The surface this binder covers, on a WH2 domain-containing protein from Megasphaera, brings together a helix bearing both acidic and hydrophobic side chains, several neighbouring loops and a stretch near the N-terminus. The binder is a 66-residue helical miniprotein that lays its second helix across this patch. All structures and binding effects described here are computational estimates, and only experiments could confirm them.

Target sequence: MSYRTVLALNFDAERLRLLKHVSLISKAAVRAVTEEEKDETVGKLLGLSEDEIKEIAALAQESEEGVAIPEDAKPVTKEAIVLCGFDRSAAGELLEAIKRGKLKHVPLKAMLTPNNISWTLRTVLYELNEEHEQFKKMGSK

Starting binder: PSEEETMAMIERFHELEALLPKLAAEMEKMKGSKSRAAQDLRLLYLNSLVEKVRLKNRLEEIRRAQ

In silico complex, binder last:
């Protein structure tokens, strides 16, 4: 059983199948996150207890609370992956395989961190989308 | 899972049990540091802890299925 997990958000069935195939290079299992599961924390989806989540979150260098999602925020529908159990080298290898394969691109990507393990997946999606939109605006200058 | 696969899971679990205190000690030496080495160490600790928990849960599932 692989202990690397790719949490997959907003993938349709065909794209999920492709993600499962490419993730074999990293010996990673793909877990499709349901709409309801977006309100669970990353750590909870990985099977961690609340105490374990708190222990890991305490490793964060800065106290960084996720921004409260505005009531009028549009749902994020972009594909997203959260890489759990990956070091930087393994993450780079997977992302390169995605680029070279049939998936080509996944717009929102994060690694599991002490900062985000206690966030809900909905918060992770919102923050990643905000970063994505900021990069696009910077490029328009 | 095969008997060999189960034994490998148990061995890995014990490796992680021995590793985590050593990583915690190294992290204490780098407490407060924002260096890449400190960040890599914290990532390794996080990944090791998650792996250990998931191995424990998997081994419990295997025992229950028998």
């Amino acid at each position: 059983m692989s202990y690397r997990t790719v949490l997959a958000l907003n993938f349709d069935a065909e794209r999920l199948r492709l993600l499962k195939h490419v993730s074999l290079i990293s010996k990673a299992a793909v877990r499709a996150v349901t709409e309801e599961e977006k309100d669970e924390t990353v750590g909870k989806l990985l099977g961690l207890s609340e105490d374990e989540i708190k222990e890991i979150a305490a490793l964060a260098q800065e106290s960084e609370e996720g921004v409260a999602i505005p009531e009028d925020a549009k749902p994020v529908t972009k594909e997203a992956i959260v890489l759990c159990g990956f070091d930087r080298s393994a993450a780079g290898e997977l992302l390169e395989a995605i680029k070279r394969g049939k998936l080509k691109h996944v717009p929102l990507k994060a690694m599991l961190t002490p900062n985000n393990i206690s966030w809900t997946l909905r918060t992770v999606l919102y923050e990643l989308n905000e970063e994505h939109e900021q990069f696009k605006k910077m490029g328009s200058k | 899972p095969s008997e060999e696969e189960t034994m490998a899971m148990i061995e890995r679990f014990h490796e992680l049990e021995a590793l985590l205190p050593k990583l915690a000690a190294e992290m204490e030496k780098m407490k407060g540091s924002k260096s890449r080495a400190a960040q890599d160490l914290r990532l390794l600790y996080l990944n090791s802890l998650v792996e250990k928990v998931r191995l424990k849960n998997r081994l419990e599932e295997i025992r229950r299925a028998q």

Every mutation is in the binder, on the second helix unless noted. Each design is built on and compared with the baseline, the highest-ranking design up to that point.

The first design makes R58T, replacing an arginine that has no stable contact with the target. The mutation is predicted to be tolerated, and the starting binder remains the baseline. Thr58 finds no partner either, so the interface probably depends little on this side chain.

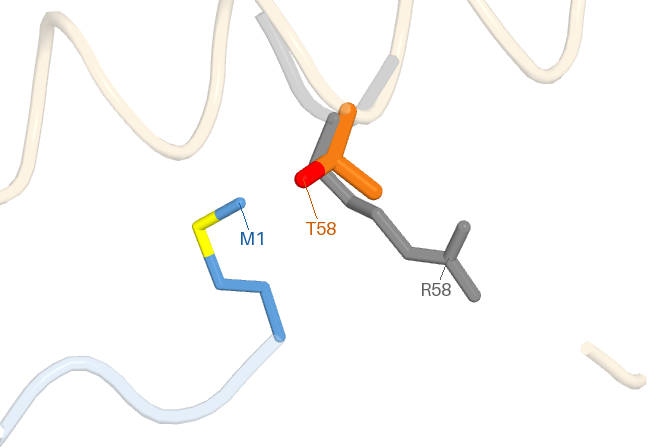
R58T beside target Met1, with the old side chain gray, the new one orange and target residues blue, as in all the close-ups. Dashes in these pictures mark polar contacts in a single prediction; some don't hold up in repeat predictions, and the text doesn't count them.

R36K and L43M come together. Binder Arg36 lies against target Arg88 despite their like charges, while Leu43 rests on target Asp87 and Met111. The design ranks higher and becomes the baseline. Lys36 stays near Arg88 without packing on it, and Met43 only grazes target Leu112, Thr113 and Pro114. Binder Tyr45 also moves from target Leu59 to Glu55 and Ile56. A slight reseating of the helix may be responsible, but neither mutation can be credited alone.

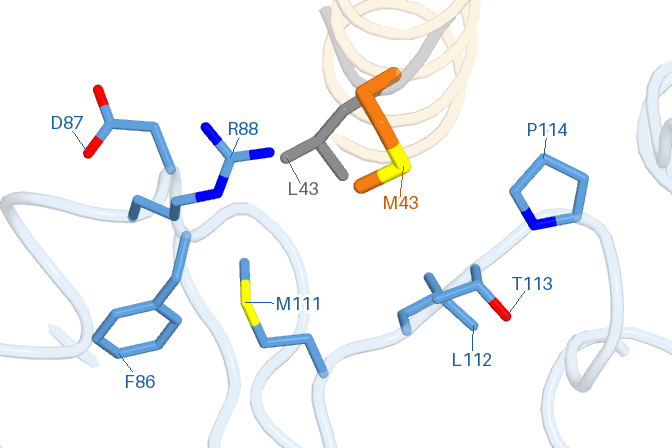
L43M with target Phe86, Asp87, Arg88 and Met111 through Pro114.

D40E lengthens an acidic side chain that, in this baseline, only brushes target Arg88. The ranking is essentially unchanged, and Asp40 stays. Glu40 makes no lasting contact, so extra reach apparently does not secure a salt bridge.

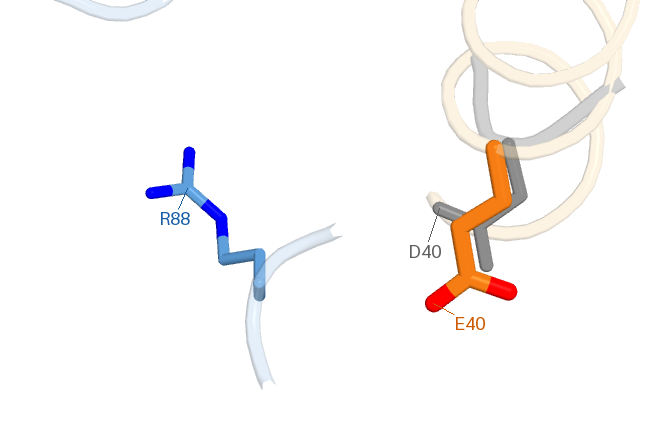
D40E and target Arg88.

The next design pairs L46Y with E51M. Binder Leu46 sits among target Ile56, Leu112, Thr113 and Pro114, and Glu51 lightly meets the target's first three residues. The pair is predicted to be severely damaging and is dropped. Tyr46 hydrogen-bonds to the backbone of target Leu59 and packs on Leu59 and Pro114, while Met51 lies on target Gly85. Binder Tyr45 loses its packing too. The tyrosine hydroxyl may pull position 46 out of its largely nonpolar pocket, though Met51 could be equally responsible.

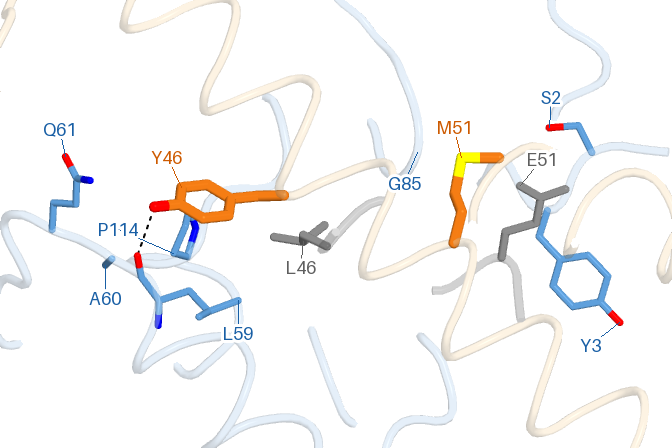
L46Y and E51M with target Ser2, Tyr3, Leu59, Ala60, Gln61, Gly85 and Pro114.

Q39S and Y45K replace a glutamine that skims target Gln61 and a tyrosine that packs on target Glu55 and Ile56, hydrogen-bonding to the former. This design ranks lower, so the baseline holds. Ser39 gains a hydrogen bond to target Arg88, but Lys45 settles on target Leu59 instead of pairing with Glu55. A flexible, charged chain may cover this helix less well than a ring, although the two mutations are not separated.

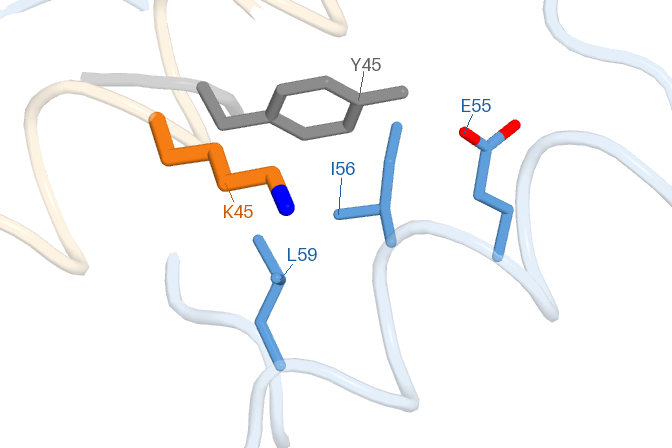
Y45K with target Glu55, Ile56 and Leu59.

E51D shortens the binder side chain that grazes target Met1, Ser2 and Tyr3. It is expected to hurt and is not kept. Asp51 does hydrogen-bond to the backbone of target Tyr3, but binder Tyr45, Leu49 and Val53 lose packing on target Ile56, Glu52 and Gly47, respectively. Making that bond with a short side chain may draw the helix out of position, and aspartate is also a poorer helix former than glutamate.

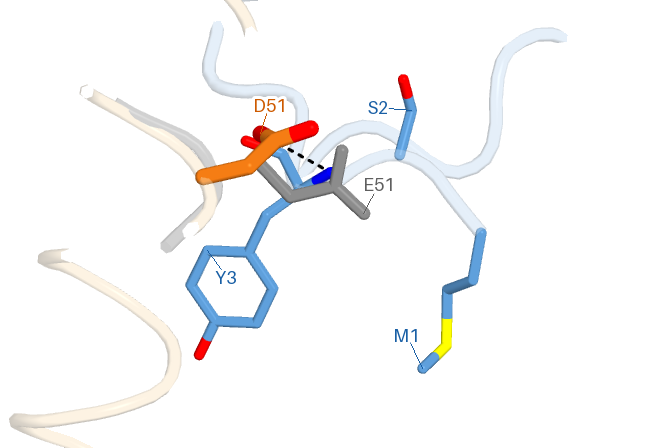
E51D with target Met1, Ser2 and Tyr3.

With Q39A and R42Q, the binder gives up a glutamine in faint contact with target Gln61 and an arginine lying across target Leu59 and Gln61. Both are predicted to be tolerated as a pair, leaving the baseline as it is. Ala39 has no steady partner, while Gln42 still rests on Leu59. The positive charge at 42 therefore seems dispensable.

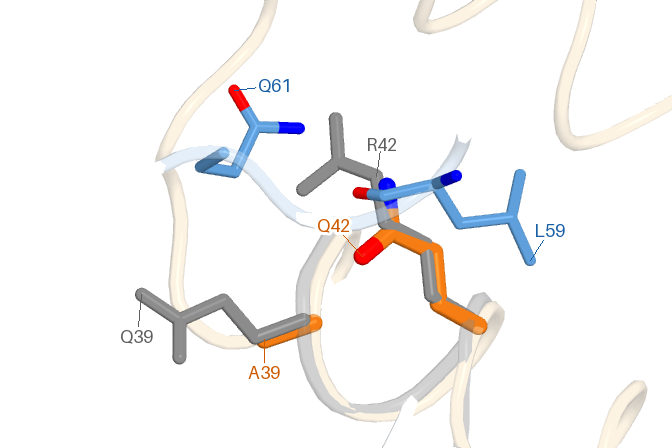
R42Q and Q39A with target Leu59 and Gln61.

Y45R and E51L remove the tyrosine on target Glu55 and Ile56 and the glutamate at the edge of the target's N-terminus. The design ranks far lower and is discarded. Its placement on the target is too uncertain for contacts to be read. It echoes earlier setbacks that included a positive charge at 45 or a nonpolar residue at 51, but the cause cannot be assigned to either.

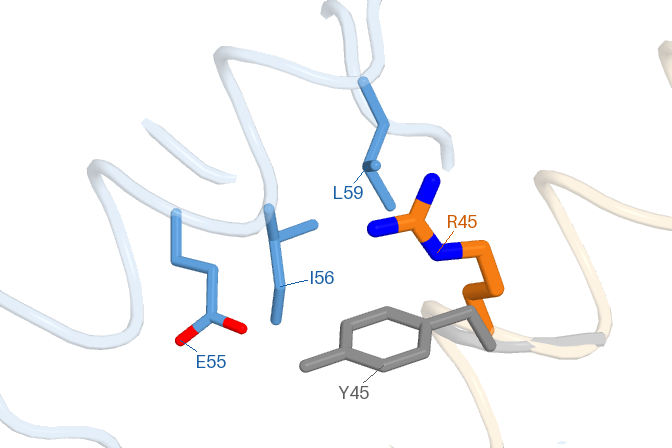
Y45R with target Glu55, Ile56 and Leu59.

Y45H alone replaces the same tyrosine, with its packing on target Ile56 and hydrogen bond to Glu55. This design ranks level with the baseline, which is retained. His45 makes only glancing contact with target Leu59, while binder Met43 picks up target Asp87 and Met111. The tyrosine's contacts thus appear replaceable, and the lysine and arginine designs may have suffered from their charge or their accompanying mutations.

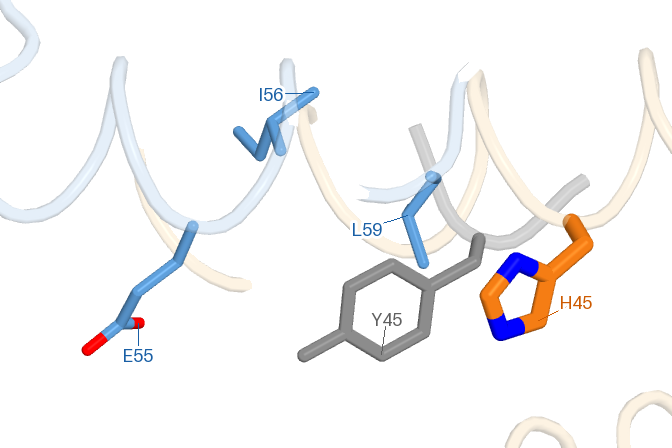
Y45H with target Glu55, Ile56 and Leu59.

L46M changes the binder leucine nestled among target Ile56, Leu112, Thr113 and Pro114. The mutation is predicted to be advantageous and enters the baseline. Met46 keeps those same neighbours. Elsewhere, binder Met43 now rests on target Thr113 and Asn57 hydrogen-bonds to the backbone of target Gly47, although some packing is lost at binder positions 45, 49 and 53. An unbranched, flexible side chain plausibly fits the pocket more easily while keeping it nonpolar.

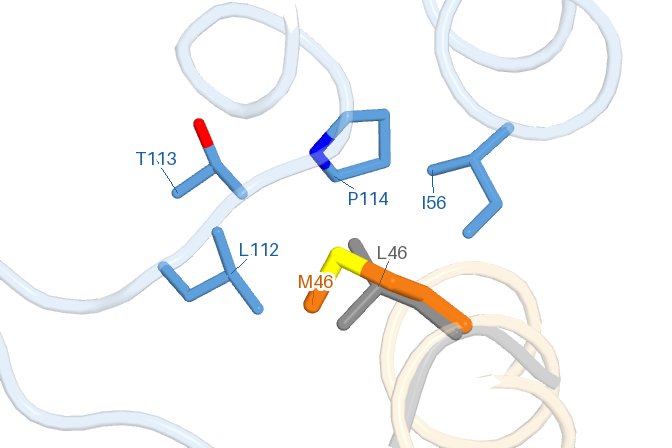
L46M with target Ile56, Leu112, Thr113 and Pro114.

V53Y puts an aromatic ring in place of a valine that touches target Leu48 and Glu52. It is expected to help, and this design becomes the baseline. Tyr53 lies along target Glu52 and Glu55 and hydrogen-bonds to Glu55, while binder Leu49 gains packing on Glu55 and Val50 on target Ile56. Tyrosine probably suits this acidic helix because its ring covers the glutamates' nonpolar stems while its hydroxyl meets a carboxylate.

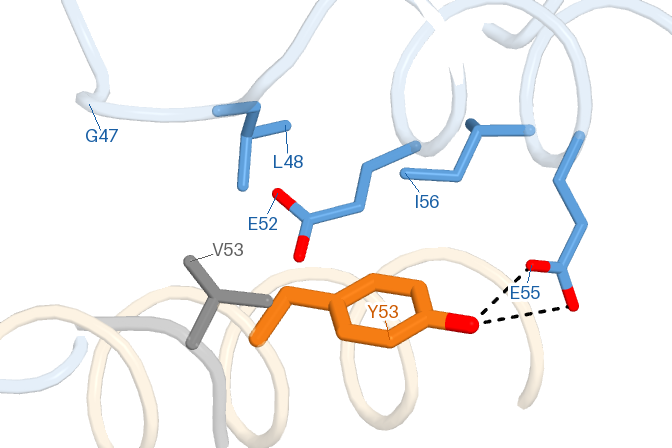
V53Y with target Gly47, Leu48, Glu52, Glu55 and Ile56.

M46F replaces the binder methionine, which now contacts target Ile56, Leu59, Leu112, Thr113 and Pro114. The ranking hardly moves, and Met46 stays. Phe46 keeps these partners and reaches target Ile117, while binder Leu49 slips off target Glu55. The pocket seems to have room for a ring, which suggests that the earlier L46Y design suffered from the hydroxyl or from E51M more than from bulk.

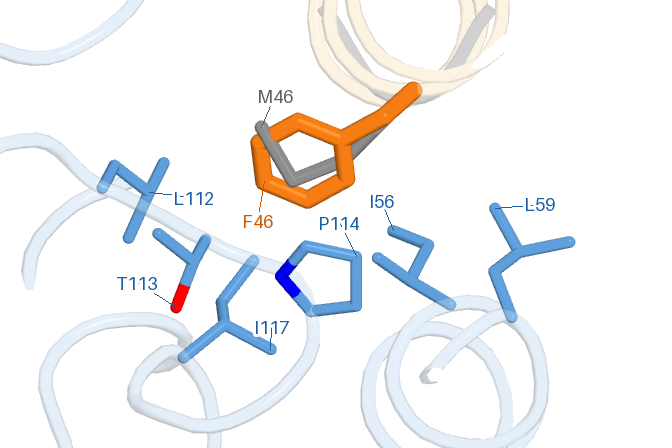
M46F with target Ile56, Leu59, Leu112, Thr113, Pro114 and Ile117.

V50T adds polarity where a binder valine packs on target Leu48 and Ile56. The swap is predicted to be tolerated but is not carried forward. Thr50 sits loosely near those residues and target Leu112 and Ile117. Its similarity to valine in shape may be enough to preserve the fit.

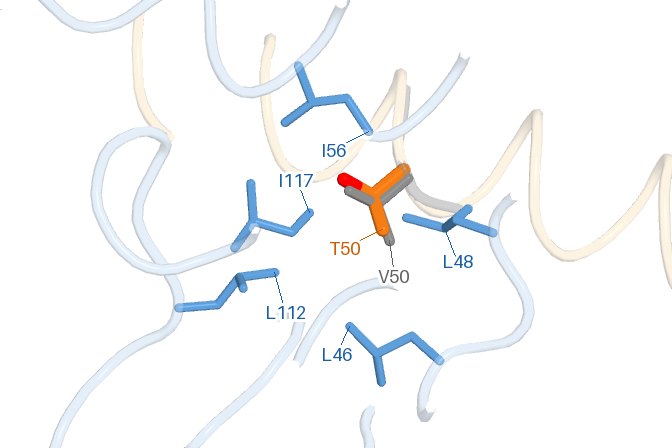
V50T with target Leu46, Leu48, Ile56, Leu112 and Ile117.

S33L, in the loop between the binder's helices, is combined with R42F. Ser33 skims target Gln61, and Arg42 rests against it. The design ranks alongside the baseline without displacing it. Leu33 finds no stable partner, and Phe42 packs on target Leu59 and Pro114, while binder Leu49 loses target Glu55. Position 42 appears to accept quite different chemistries, and nonpolar packing there brings no evident net gain.

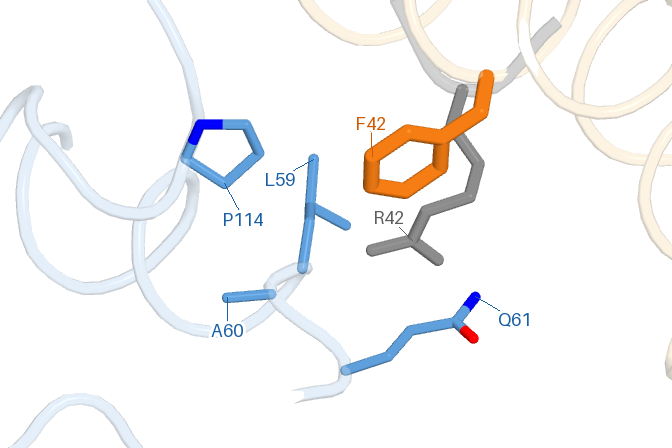
R42F with target Leu59, Ala60, Gln61 and Pro114.

H14E and E51H alter a first-helix histidine with no steady target contact and the glutamate that now lies on target Tyr3. Together they are expected neither to help nor to hurt, so neither is kept. Glu14 remains without a partner, and His51 takes over the packing on Tyr3. Position 51 may need a polar side chain with enough reach, more than it needs a negative charge.

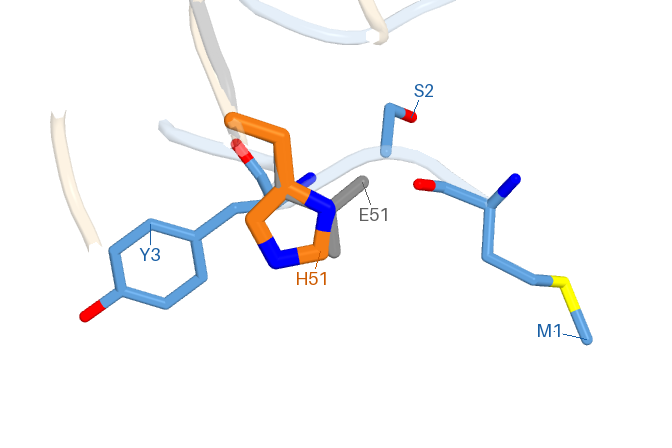
E51H with target Met1, Ser2 and Tyr3.

Y53N shrinks the binder tyrosine that covers target Glu52 and Glu55 and hydrogen-bonds to Glu55. It is predicted to be highly damaging, and Tyr53 stays. Asn53 hydrogen-bonds to target Glu52 and touches Leu48, but binder Leu49 and Val50 lose their packing on target Glu55 and Ile56. Binder Arg54 also loses its bond to the backbone of target Leu46. A hydrogen bond from a small polar residue seems a poor substitute for nonpolar coverage.

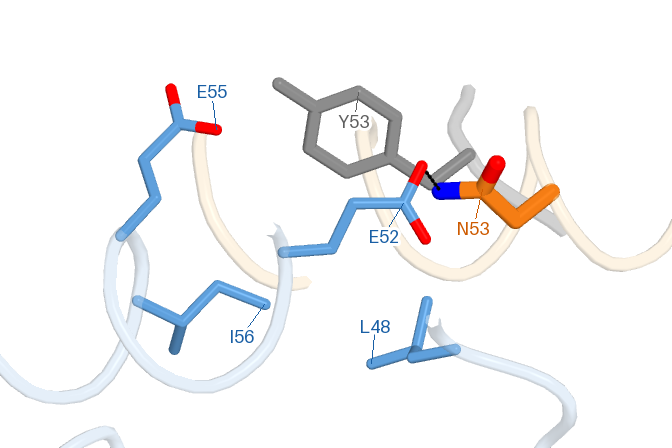
Y53N with target Leu48, Glu52, Glu55 and Ile56.

L49Q and Y53L change a leucine packed on target Glu55 and Ile56 and the tyrosine bonded to Glu55. The combination is predicted to be tolerated, with no gain over the baseline. Gln49 keeps the leucine's packing and supplies a hydrogen bond to Glu55, while Leu53 rests on target Glu52 and Ile56. The two seem to divide the tyrosine's work between them, though neither is tested alone.

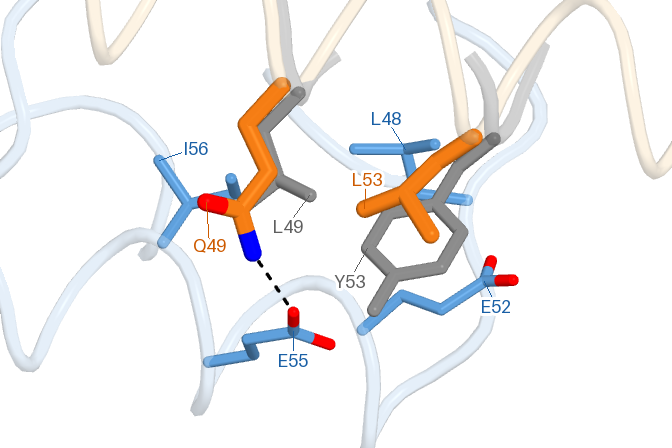
Y53L and L49Q with target Leu48, Glu52, Glu55 and Ile56.

The best design overall is the one established by V53Y, carrying R36K, L43M, L46M and V53Y. It ranks far higher than the starting binder, and its interface is predicted with confidence.

Final binder: PSEEETMAMIERFHELEALLPKLAAEMEKMKGSKSKAAQDLRMLYMNSLVEKYRLKNRLEEIRRAQ

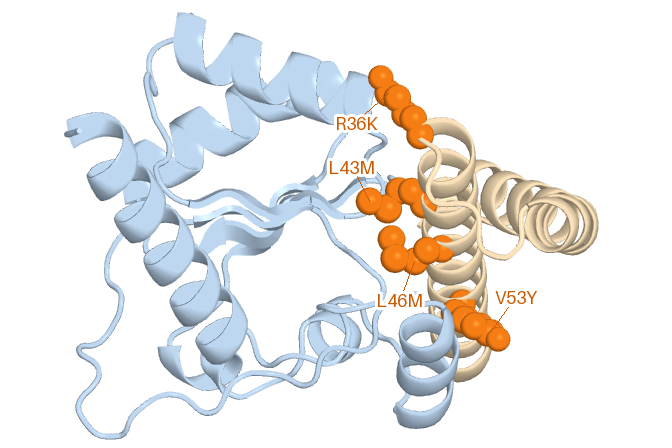
The final complex, with the target pale blue, the binder pale orange and side chains that differ from the start as orange spheres.

The predictions favor a helix anchored chiefly at binder positions 46 and 53. Position 46 calls for methionine or phenylalanine in the pocket formed by target Ile56, Leu59, Leu112, Thr113 and Pro114. Position 53 calls for substantial nonpolar surface against the target's acidic helix, from tyrosine, which also bonds to Glu55, or from leucine with Gln49 providing that bond. Position 51 does best with glutamate or histidine against target Tyr3, and Lys36 and Met43 are favored as a pair.

Around these, the modelled interface includes binder Asp40 paired with target Arg88, binder Lys56 with target Glu52, and hydrogen bonds from binder Asn47, Arg54 and Asn57 to the backbone of target Phe86, Leu46 and Gly47, respectively. Their individual importance is largely untested. Binder positions 14, 33, 42 and 58 appear permissive, and 50 accepts valine or threonine.

The predictions argue most clearly against asparagine at 53 and aspartate at 51, both of which form a new hydrogen bond while packing is lost nearby. Tyrosine at 46, lysine or arginine at 45, and methionine or leucine at 51 also warrant caution, though each appears only alongside another mutation.